# Binding a helix and strand of 4a-hydroxytetrahydrobiopterin dehydratase

A phenylalanine projects from a helix of 4a-hydroxytetrahydrobiopterin dehydratase from Alphaproteobacteria, offering a broad nonpolar face to a partner. This enzyme was the target for a series of variants of a 94-residue minibinder. The structures and binding effects described here may be reasonable, but all were computed and none was measured.

Target sequence: MEDGWREADGALLKSFRFRDFSEAFGFLARVALHAEKVDHHPEFTSVWNRVDFRLTSHDRGGVTERDHALAAAIDALDQRTSA

Starting binder sequence: SEDEEEAVAMVDEYSEEDRKLLAKMSKKIVDQVVAQAAERGDPELERFAAELKTAIERLMASYKDLKLFKRMFRELLRAAGKVFAENGFTAILW

The predicted pose of the binder on its target:
């Protein structure tokens, strides 16, 4: 179970806030690296002083276990204070 | 900053192949930002976007040398911060 993720309209949604864009950009780049390695890419539609993720499986028309795995990986890449 | 140094230090965990992929993915984001900056027509924003484009090209060229790559990644993060400091931009990653 991924903390803070919400399921809505066939997608998993979560917003992250960073102190500045440099930290946010570094995080986004690492998420993109992971997504490429597992060949499962998030729908990722906006970046400003907040990062919003949308995870869904286009070939299945909704949320699958691959989306949940990606959500967990994203949380793990957010290294700031998580246990 | 110390936050930037922490992000850069995590690069030590990446293989050469991972660094190449990281640079490739970073470029996809940067290209979208540069295009949006050009569309706005603000000379100062376009100058910062040009710096960002230069930084990503240097990062792409450096992936075989870990020490150089880390320095180029730090420069990329700083250049990105200038573009986004007072402006909201949207990046889409597929």
């Amino acid at each position: 179970m991924e903390d803070g993720w919400r399921e809505a309209d066939g997608a998993l949604l979560k917003s992250f806030r960073f102190r500045d864009f440099s930290e946010a950009f570094g995080f986004l780049a690492r998420v993109a690296l992971h997504a490429e390695k597992v060949d499962h890419h998030p729908e990722f539609t906006s970046v400003w002083n907040r990062v919003d993720f949308r995870l869904t499986s286009h070939d299945r028309g909704g949320v699958t276990e691959r989306d949940h795995a990606l959500a967990a990986a994203i949380d793990a890449l957010d290294q700031r204070t998580s246990a | 900053s110390e936050d930037e140094e922490e992000a850069v230090a995590m690069v030590d965990e990446y293989s050469e192949e991972d660094r190449k992929l990281l640079a490739k993915m970073s470029k996809k984001i940067v290209d979208q930002v540069v295009a949006q900056a050009a569309e706005r027509g603000d000379p100062e924003l376009e100058r910062f976007a040009a710096e960002l484009k230069t930084a990503i090209e240097r990062l792409m060229a450096s992936y075989k040398d870990l020490k150089l790559f880390k320095r180029m990644f730090r420069e990329l993060l700083r250049a990105a911060g200038k573009v986004f400091a007072e402006n909201g931009f949207t990046a889409i990653l597929w």

In the starting model, that phenylalanine, target F25, lay among binder I29 and V30 of helix 2 and L76, L77 and A80 of helix 4. Binder helix 2 continued along the target helix, over its A29, A32 and L33. Each design was made from, and compared with, the best one so far, called the reference. Substitutions always refer to the binder.

## The N-terminus and the strand edge

The first design combined D3S, G88E, I92N and W94N, and was expected to enhance affinity. In binder helix 1, D3 had sat near the like charge of target E23, whereas serine hydrogen-bonded to target R19 and D20. The new loop glutamate, E88, lay against target T45 and V47 and formed a salt bridge with R50, although target D52 was also close. Binder positions 92 and 94 only grazed the target before and after. Better charge matching may explain the gain, but no substitution was isolated. All four were carried forward.

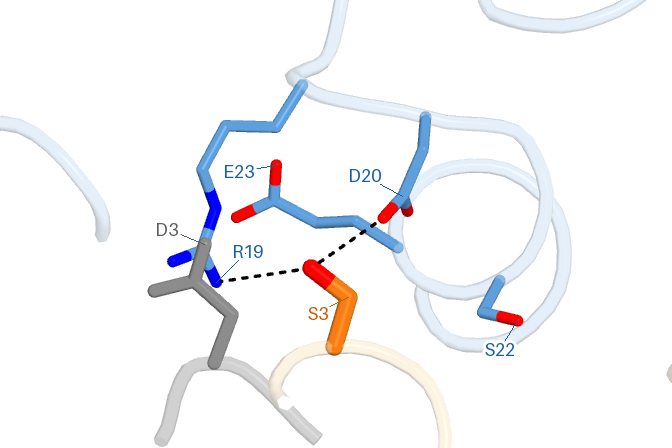
D3S beside target R19, D20, S22 and E23, with the old side chain gray, the new one orange and target residues blue. Dashes in these pictures mark polar contacts in a single prediction; the description keeps to bonds found in a majority of the models.

Together, E4W, L76W, F89L and N92D were predicted to destabilize the complex. Binder position 4 stayed peripheral, W76 still met target F25, and L89 kept the strand's backbone hydrogen bond to target S46. However, D92 brought a negative charge near target E43, and binder M25 lost contact with target E36. Repulsion at the strand's end may have contributed.

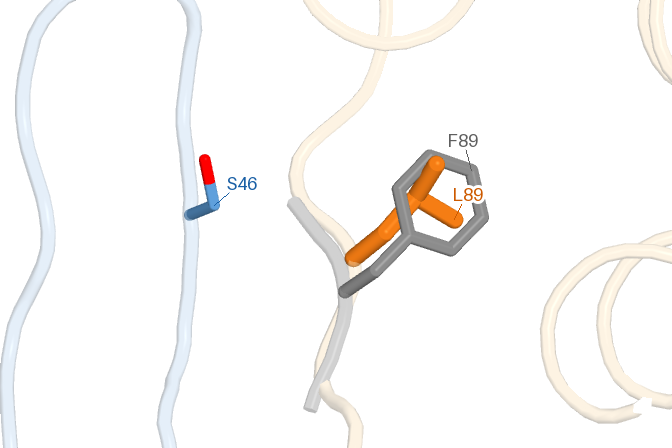
F89L beside target S46.

The set K24H, M25T, T90D and N94Y was expected to reduce affinity sharply. No reliable binding arrangement emerged, leaving only the old contacts to interpret. Binder K24 and N94 had been marginal, but M25 had rested on target A32 and E36, while T90 had touched target E43 and hydrogen-bonded to T45. A shorter side chain at 25 and an acid beside target E43 were both plausible liabilities.

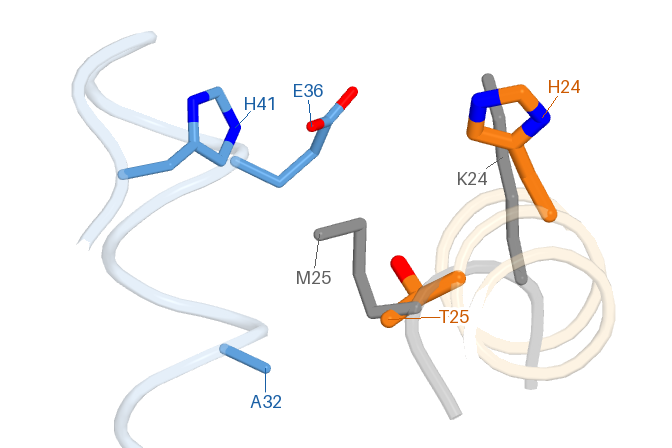
M25T and K24H, laid onto the reference pose, near target A32, E36 and H41.

A large destabilization was predicted for E2Q, S3K, I29F and T90N. Binder position 2 had little contact to lose, but K3 replaced serine's hydrogen bonds with packing that put a positive charge near target R19. In helix 2, F29 reached target F25 and L28 as well as F44. Binder N90 kept the bond to target T45 but left E43. The binder also lost the E6 salt bridge to target R19 and the hold of L93 on target P42, losses that may have outweighed the added packing.

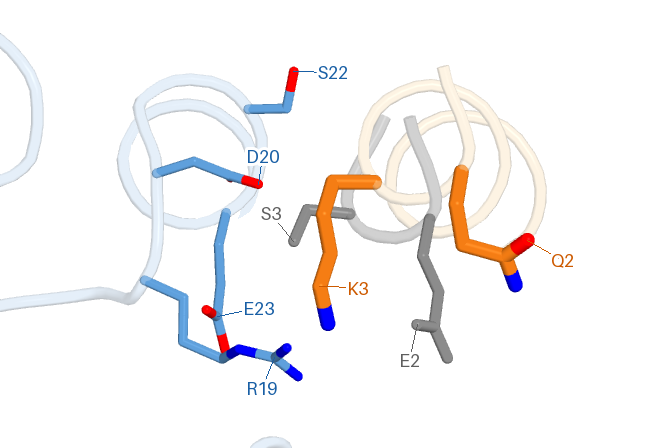
S3K and E2Q near target R19, D20, S22 and E23.

## Helices 2 and 4 and the adjoining strand

With M25E, I29M, M60E and L77M, predicted affinity was essentially unchanged. Binder E25 still lay on target A32 and E36 despite the like charge, perhaps offset by a new salt bridge from binder K28 to E36. M29 stayed on target F44, M77 touched target S22 as well as F25, and position 60 in helix 3 made no lasting contact. The reference was retained.

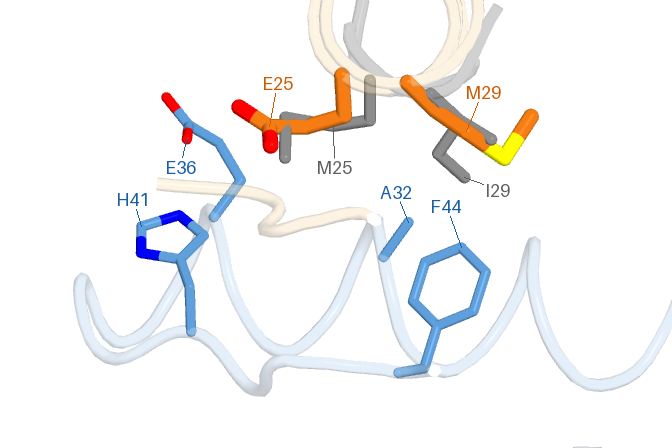
M25E and I29M near target A32, E36, H41 and F44.

Pairing M25A with F89Y was predicted to destabilize the complex severely, and the binder could not be placed with confidence. Alanine removed most of the side chain that had covered target A32 and E36. Tyrosine added a hydroxyl to the residue whose backbone paired with target S46. Either change could have been responsible.

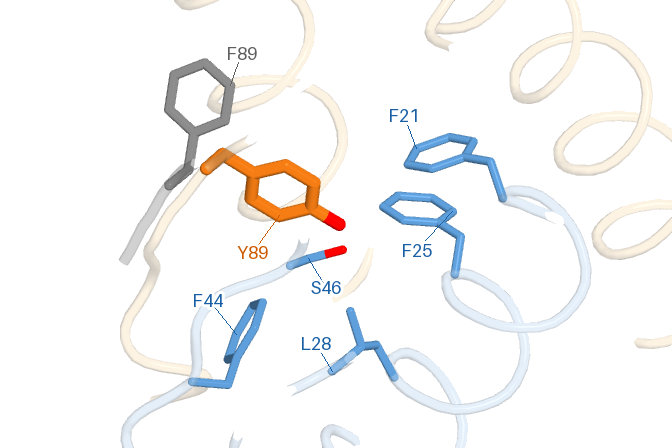
F89Y with target F21, F25, L28, F44 and S46.

The design carrying L21W, F84L, A85L and F89Q was expected to reduce affinity greatly, and its placement was also uncertain. In the reference, binder L21 had contacted target L33, E36 and K37. In helix 4, F84 had rested on target F21 and S46 and made a backbone hydrogen bond to target W48, against which A85 lay. Enlarging two contact residues while replacing two aromatic rings could have disrupted the fit in several ways.

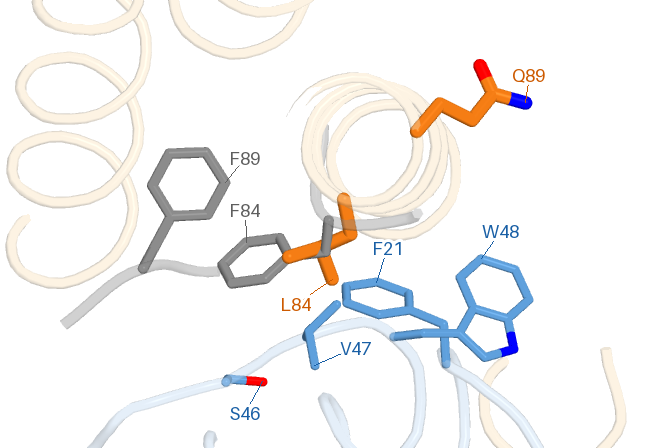
F84L and F89Q, laid onto the reference pose, near target F21, S46, V47 and W48.

On its own, F84L was predicted to destabilize the complex. Leucine still reached target F21, but lost the S46 contact and the backbone bond to W48. Farther along, binder L93 lost its packing and backbone bond with target P42. The shorter, branched side chain apparently seated this end of the binder less well along the target strand.

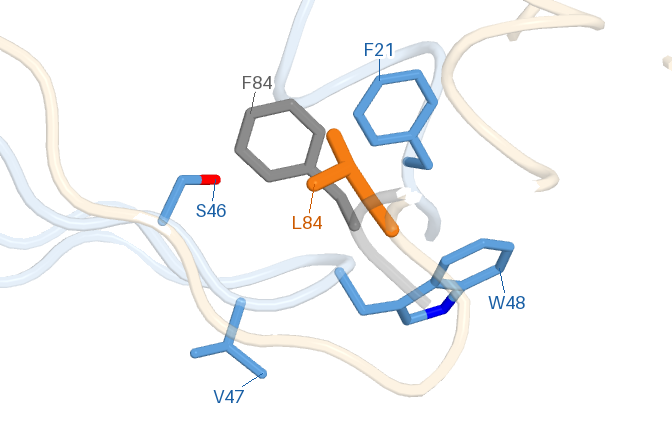
F84L beside target F21, S46, V47 and W48.

Reduced affinity was expected from M25N with F84Y. Binder N25 hydrogen-bonded to the backbone of target A32 but no longer reached E36. Y84 preserved the packing on target F21 and S46, yet the backbone bond to W48 disappeared, as did the contacts of binder L93 with target P42. An aromatic ring at 84 thus did not guarantee the backbone pairing.

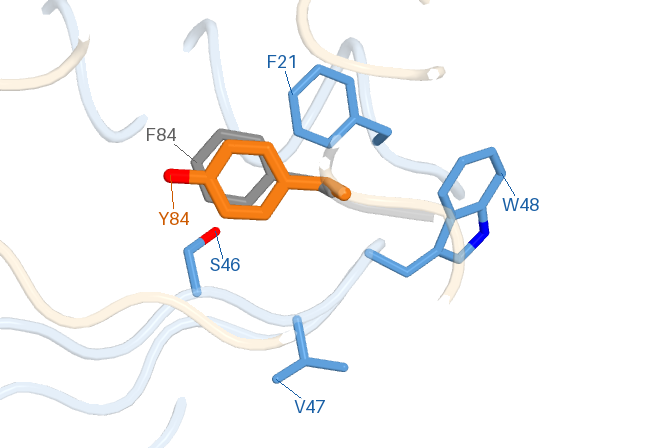
F84Y beside target F21, S46, V47 and W48.

I29M alone left the predicted stability about the same. Methionine kept isoleucine's contact with target F44 and added one with target F25, suggesting that either nonpolar side chain filled this space adequately. The reference kept isoleucine.

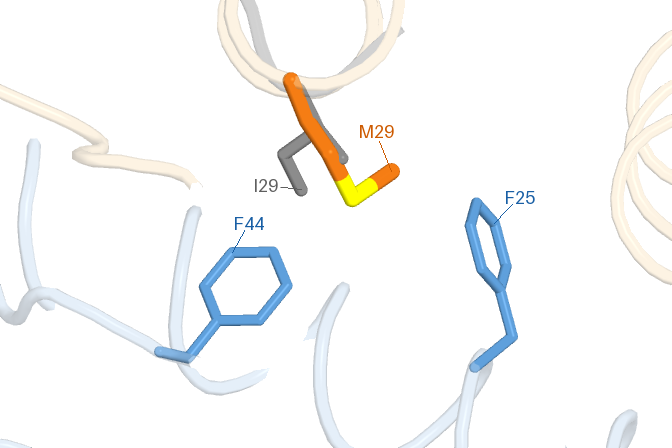
I29M with target F25 and F44.

S26L was expected to enhance affinity greatly. The serine, in binder helix 2, had made no persistent target contact. Leucine reached target F25 and A29, and binder A80 also settled against F25. A small alanine beside a phenylalanine leaves room for a nonpolar partner, and leucine probably buried surface that a short, polar serine could not. This design became the reference.

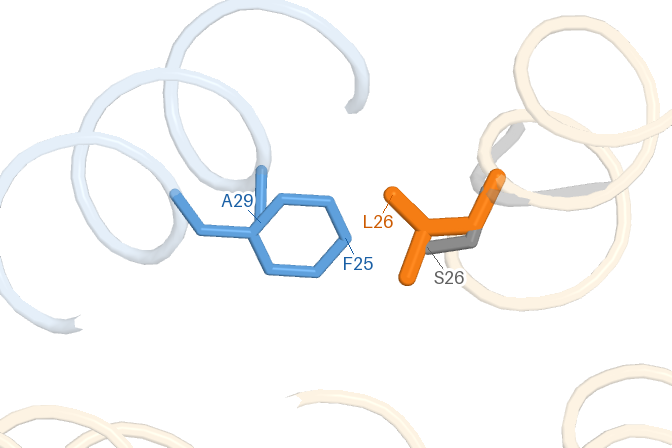
S26L with target F25 and A29.

## The charged rim and the paired strands

E6K with A91V was predicted to stabilize the complex. Binder position 6 traded its salt bridge with target R19 for a hydrogen bond to the backbone of target A83. V91 kept alanine's backbone bond and packing with target F44, and valine's preference for strands may have helped. Elsewhere, binder E13 gained salt bridges to target R30 and R80, while L26 slipped off target F25. The effects could not be separated, and both substitutions were carried forward.

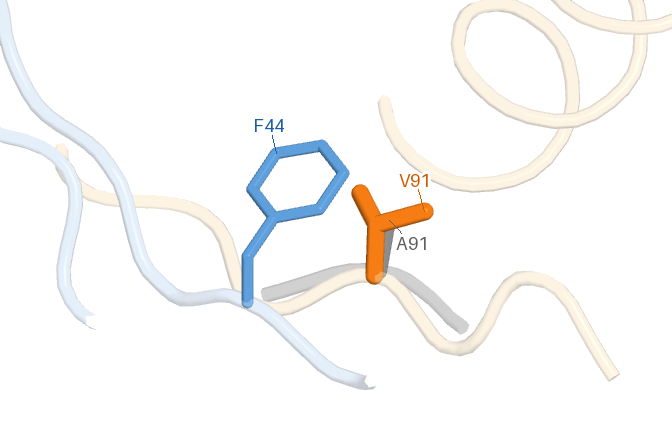
A91V beside target F44.

Combining S1D, A85S, F89I and V91M was expected to reduce affinity substantially. Binder D1 approached the like charge of target D20, binder E88 sat close to target D52, and L26 lost target A29. Binder positions 85, 89 and 91 kept their respective contacts with target W48, S46 and F44, so the local contacts explained little of so large a loss.

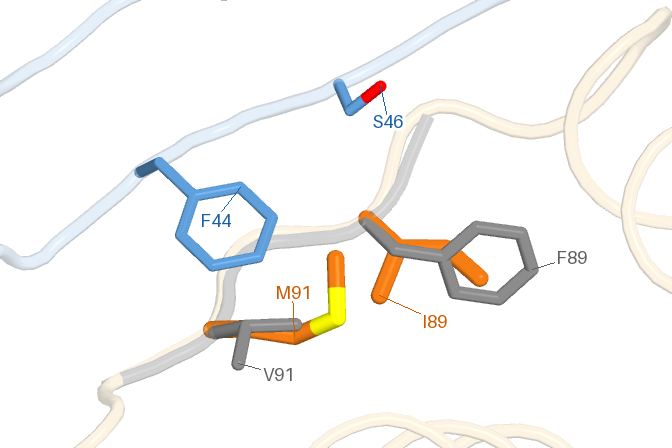
V91M and F89I beside target F44 and S46.

K6N and F84K together were predicted to destabilize the complex strongly. The binder shifted, N6 lost the bond to target A83, and binder E13 parted from target R30. K84 gave up target F21 and S46 and only brushed W48, without the backbone bond. The cost of placing a charge against a nonpolar patch was a likely contributor.

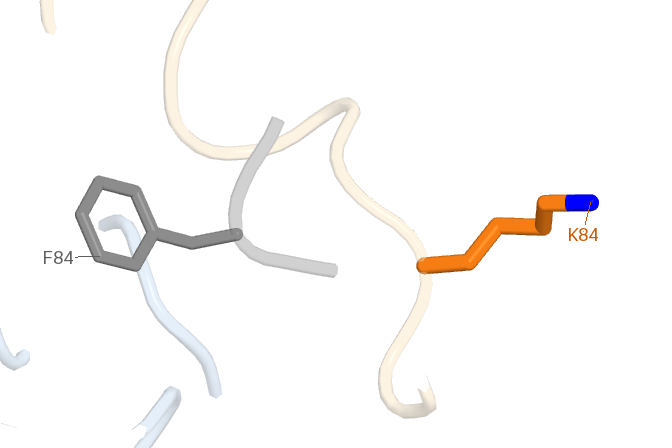
F84K, with the old binder laid onto the new pose and no target residue near enough to draw.

The charge reversal E13K made no appreciable difference to expected affinity. It removed the salt bridges from binder helix 1 to target R30 and R80, and lysine found no stable partner. Those bridges probably contributed little, as is common where water competes for charged groups. The reference kept glutamate.

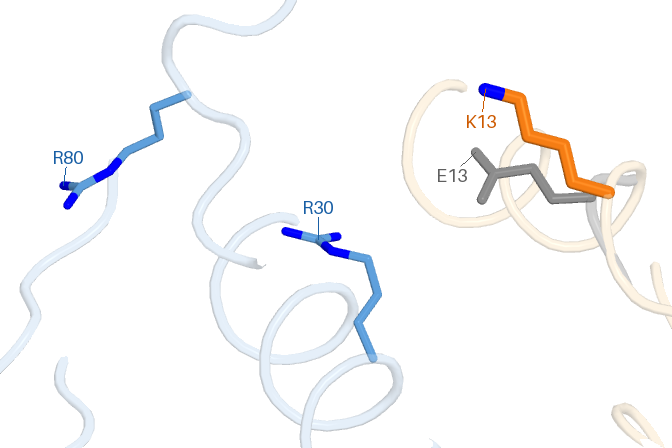
E13K with target R30 and R80.

For F84M, the complex was predicted to be about as stable as the reference. Methionine lost target S46 but kept both the packing on target F21 and the backbone bond to W48. The modelled leucine, tyrosine and lysine complexes had all lacked that bond, which suggests it mattered more than aromaticity. Phenylalanine was retained.

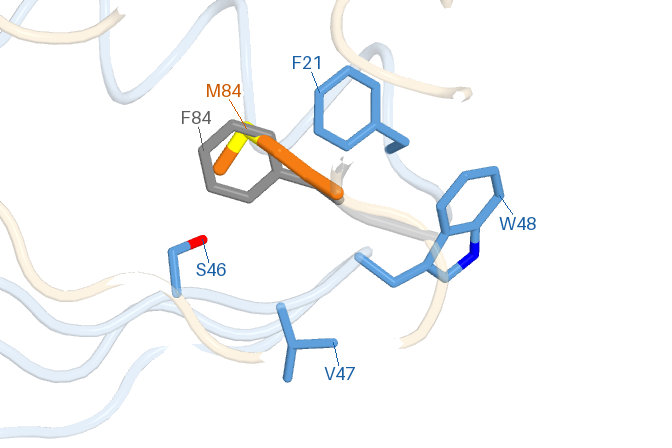
F84M beside target F21, S46, V47 and W48.

A steep reduction in affinity was expected for L76Y with E88N. Binder N88 still touched target V47 but lost T45 and the salt bridge to R50. Y76 remained on target F25, although packing around it changed: binder F73 left that ring, L26 moved onto it from target A29, and binder L22 lost target L33. The missing charge, crowding by tyrosine, or both could account for the result.

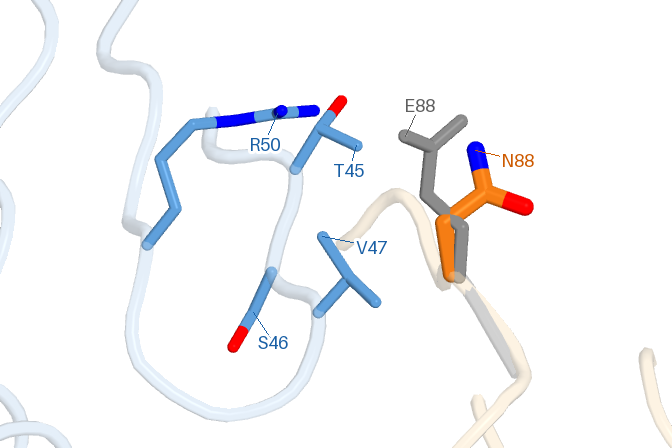
E88N near target T45, S46, V47 and R50.

## Along the target helix

M10I, E13K, M25A and A85P were jointly predicted to destabilize the complex severely. Binder I10 kept target R30 but lost G26, and K13 dropped the salt bridges, as it had harmlessly before. A25 still touched target A32 and E36, and P85 still met target W48. However, binder F84 lost its backbone bond to W48, and L93 left target A32 and P42. Proline, which lacks an amide hydrogen, may have distorted the end of helix 4, though it was not tested alone.

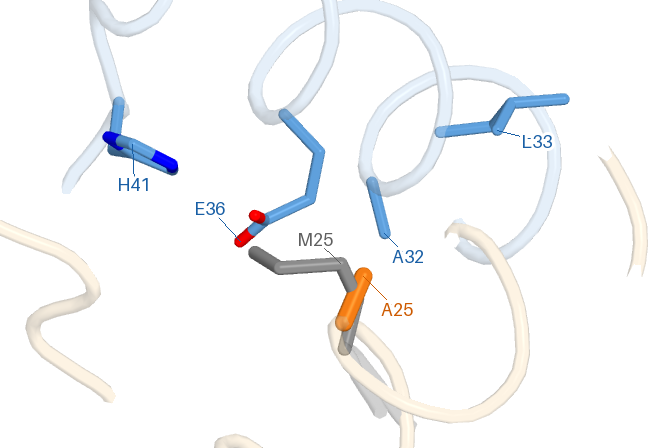
M25A near target A32, L33, E36 and H41.

Made in the current reference, I29M was again expected to leave affinity about unchanged. Methionine once more touched target F25 as well as F44, without evident benefit even with leucine at binder position 26. It was not carried forward.

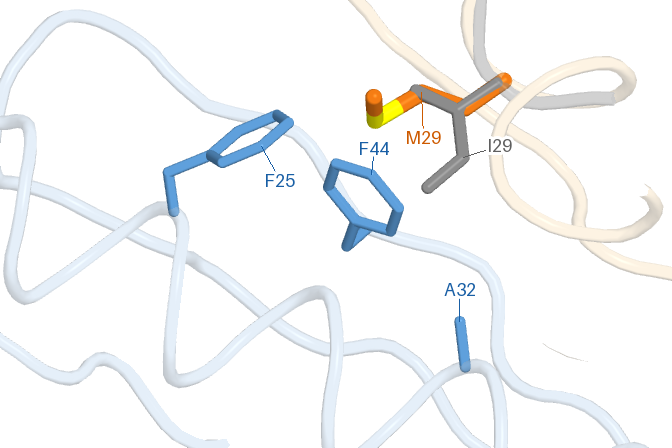
I29M with target F25, A32 and F44.

## The whole interface

The best design was the one obtained on adding E6K and A91V. It carried D3S, E6K, S26L, G88E, A91V, I92N and W94N, which together were expected to enhance affinity greatly over the start.

Final binder sequence: SESEEKAVAMVDEYSEEDRKLLAKMLKKIVDQVVAQAAERGDPELERFAAELKTAIERLMASYKDLKLFKRMFRELLRAAGKVFAENEFTVNLN

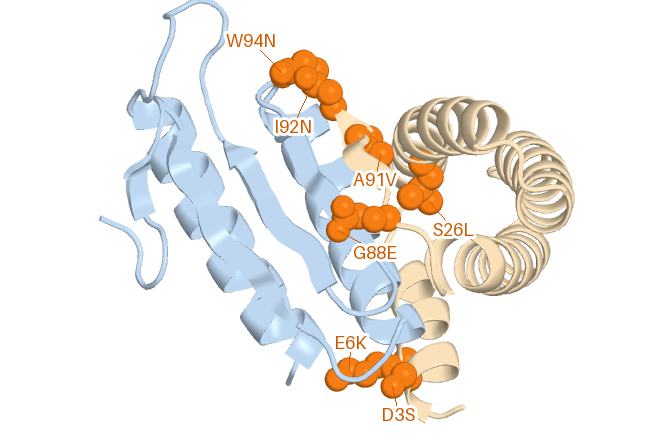
The final complex, with the target pale blue, the binder pale orange and side chains that differ from the start as orange spheres.

The predictions favored continuous nonpolar cover over target F21, F25, A29, A32, L33 and F44. The binder supplied it with L21, L22, M25, L26 and I29 in helix 2, with F73, L76, L77 and A80 in helix 4, and with L93. Leucine at binder position 26 had the clearest individual support. Position 29 accepted isoleucine or methionine, and position 84 phenylalanine or methionine.

They also favored backbone hydrogen bonds from binder positions 84, 89, 91 and 93 to target W48, S46, F44 and P42, respectively. On the weaker evidence of combined substitutions, the binder did best with serine at 3, alanine at 85, phenylalanine at 89, threonine at 90, valine at 91, and glutamate at 88 facing target R50. The salt bridges of binder E13 appeared dispensable. The predictions argued against leucine at binder position 84 and, less directly, against lysine there, proline at 85, large aromatics at 76, short side chains at 25, and like charges beside target R19, D20 or E43.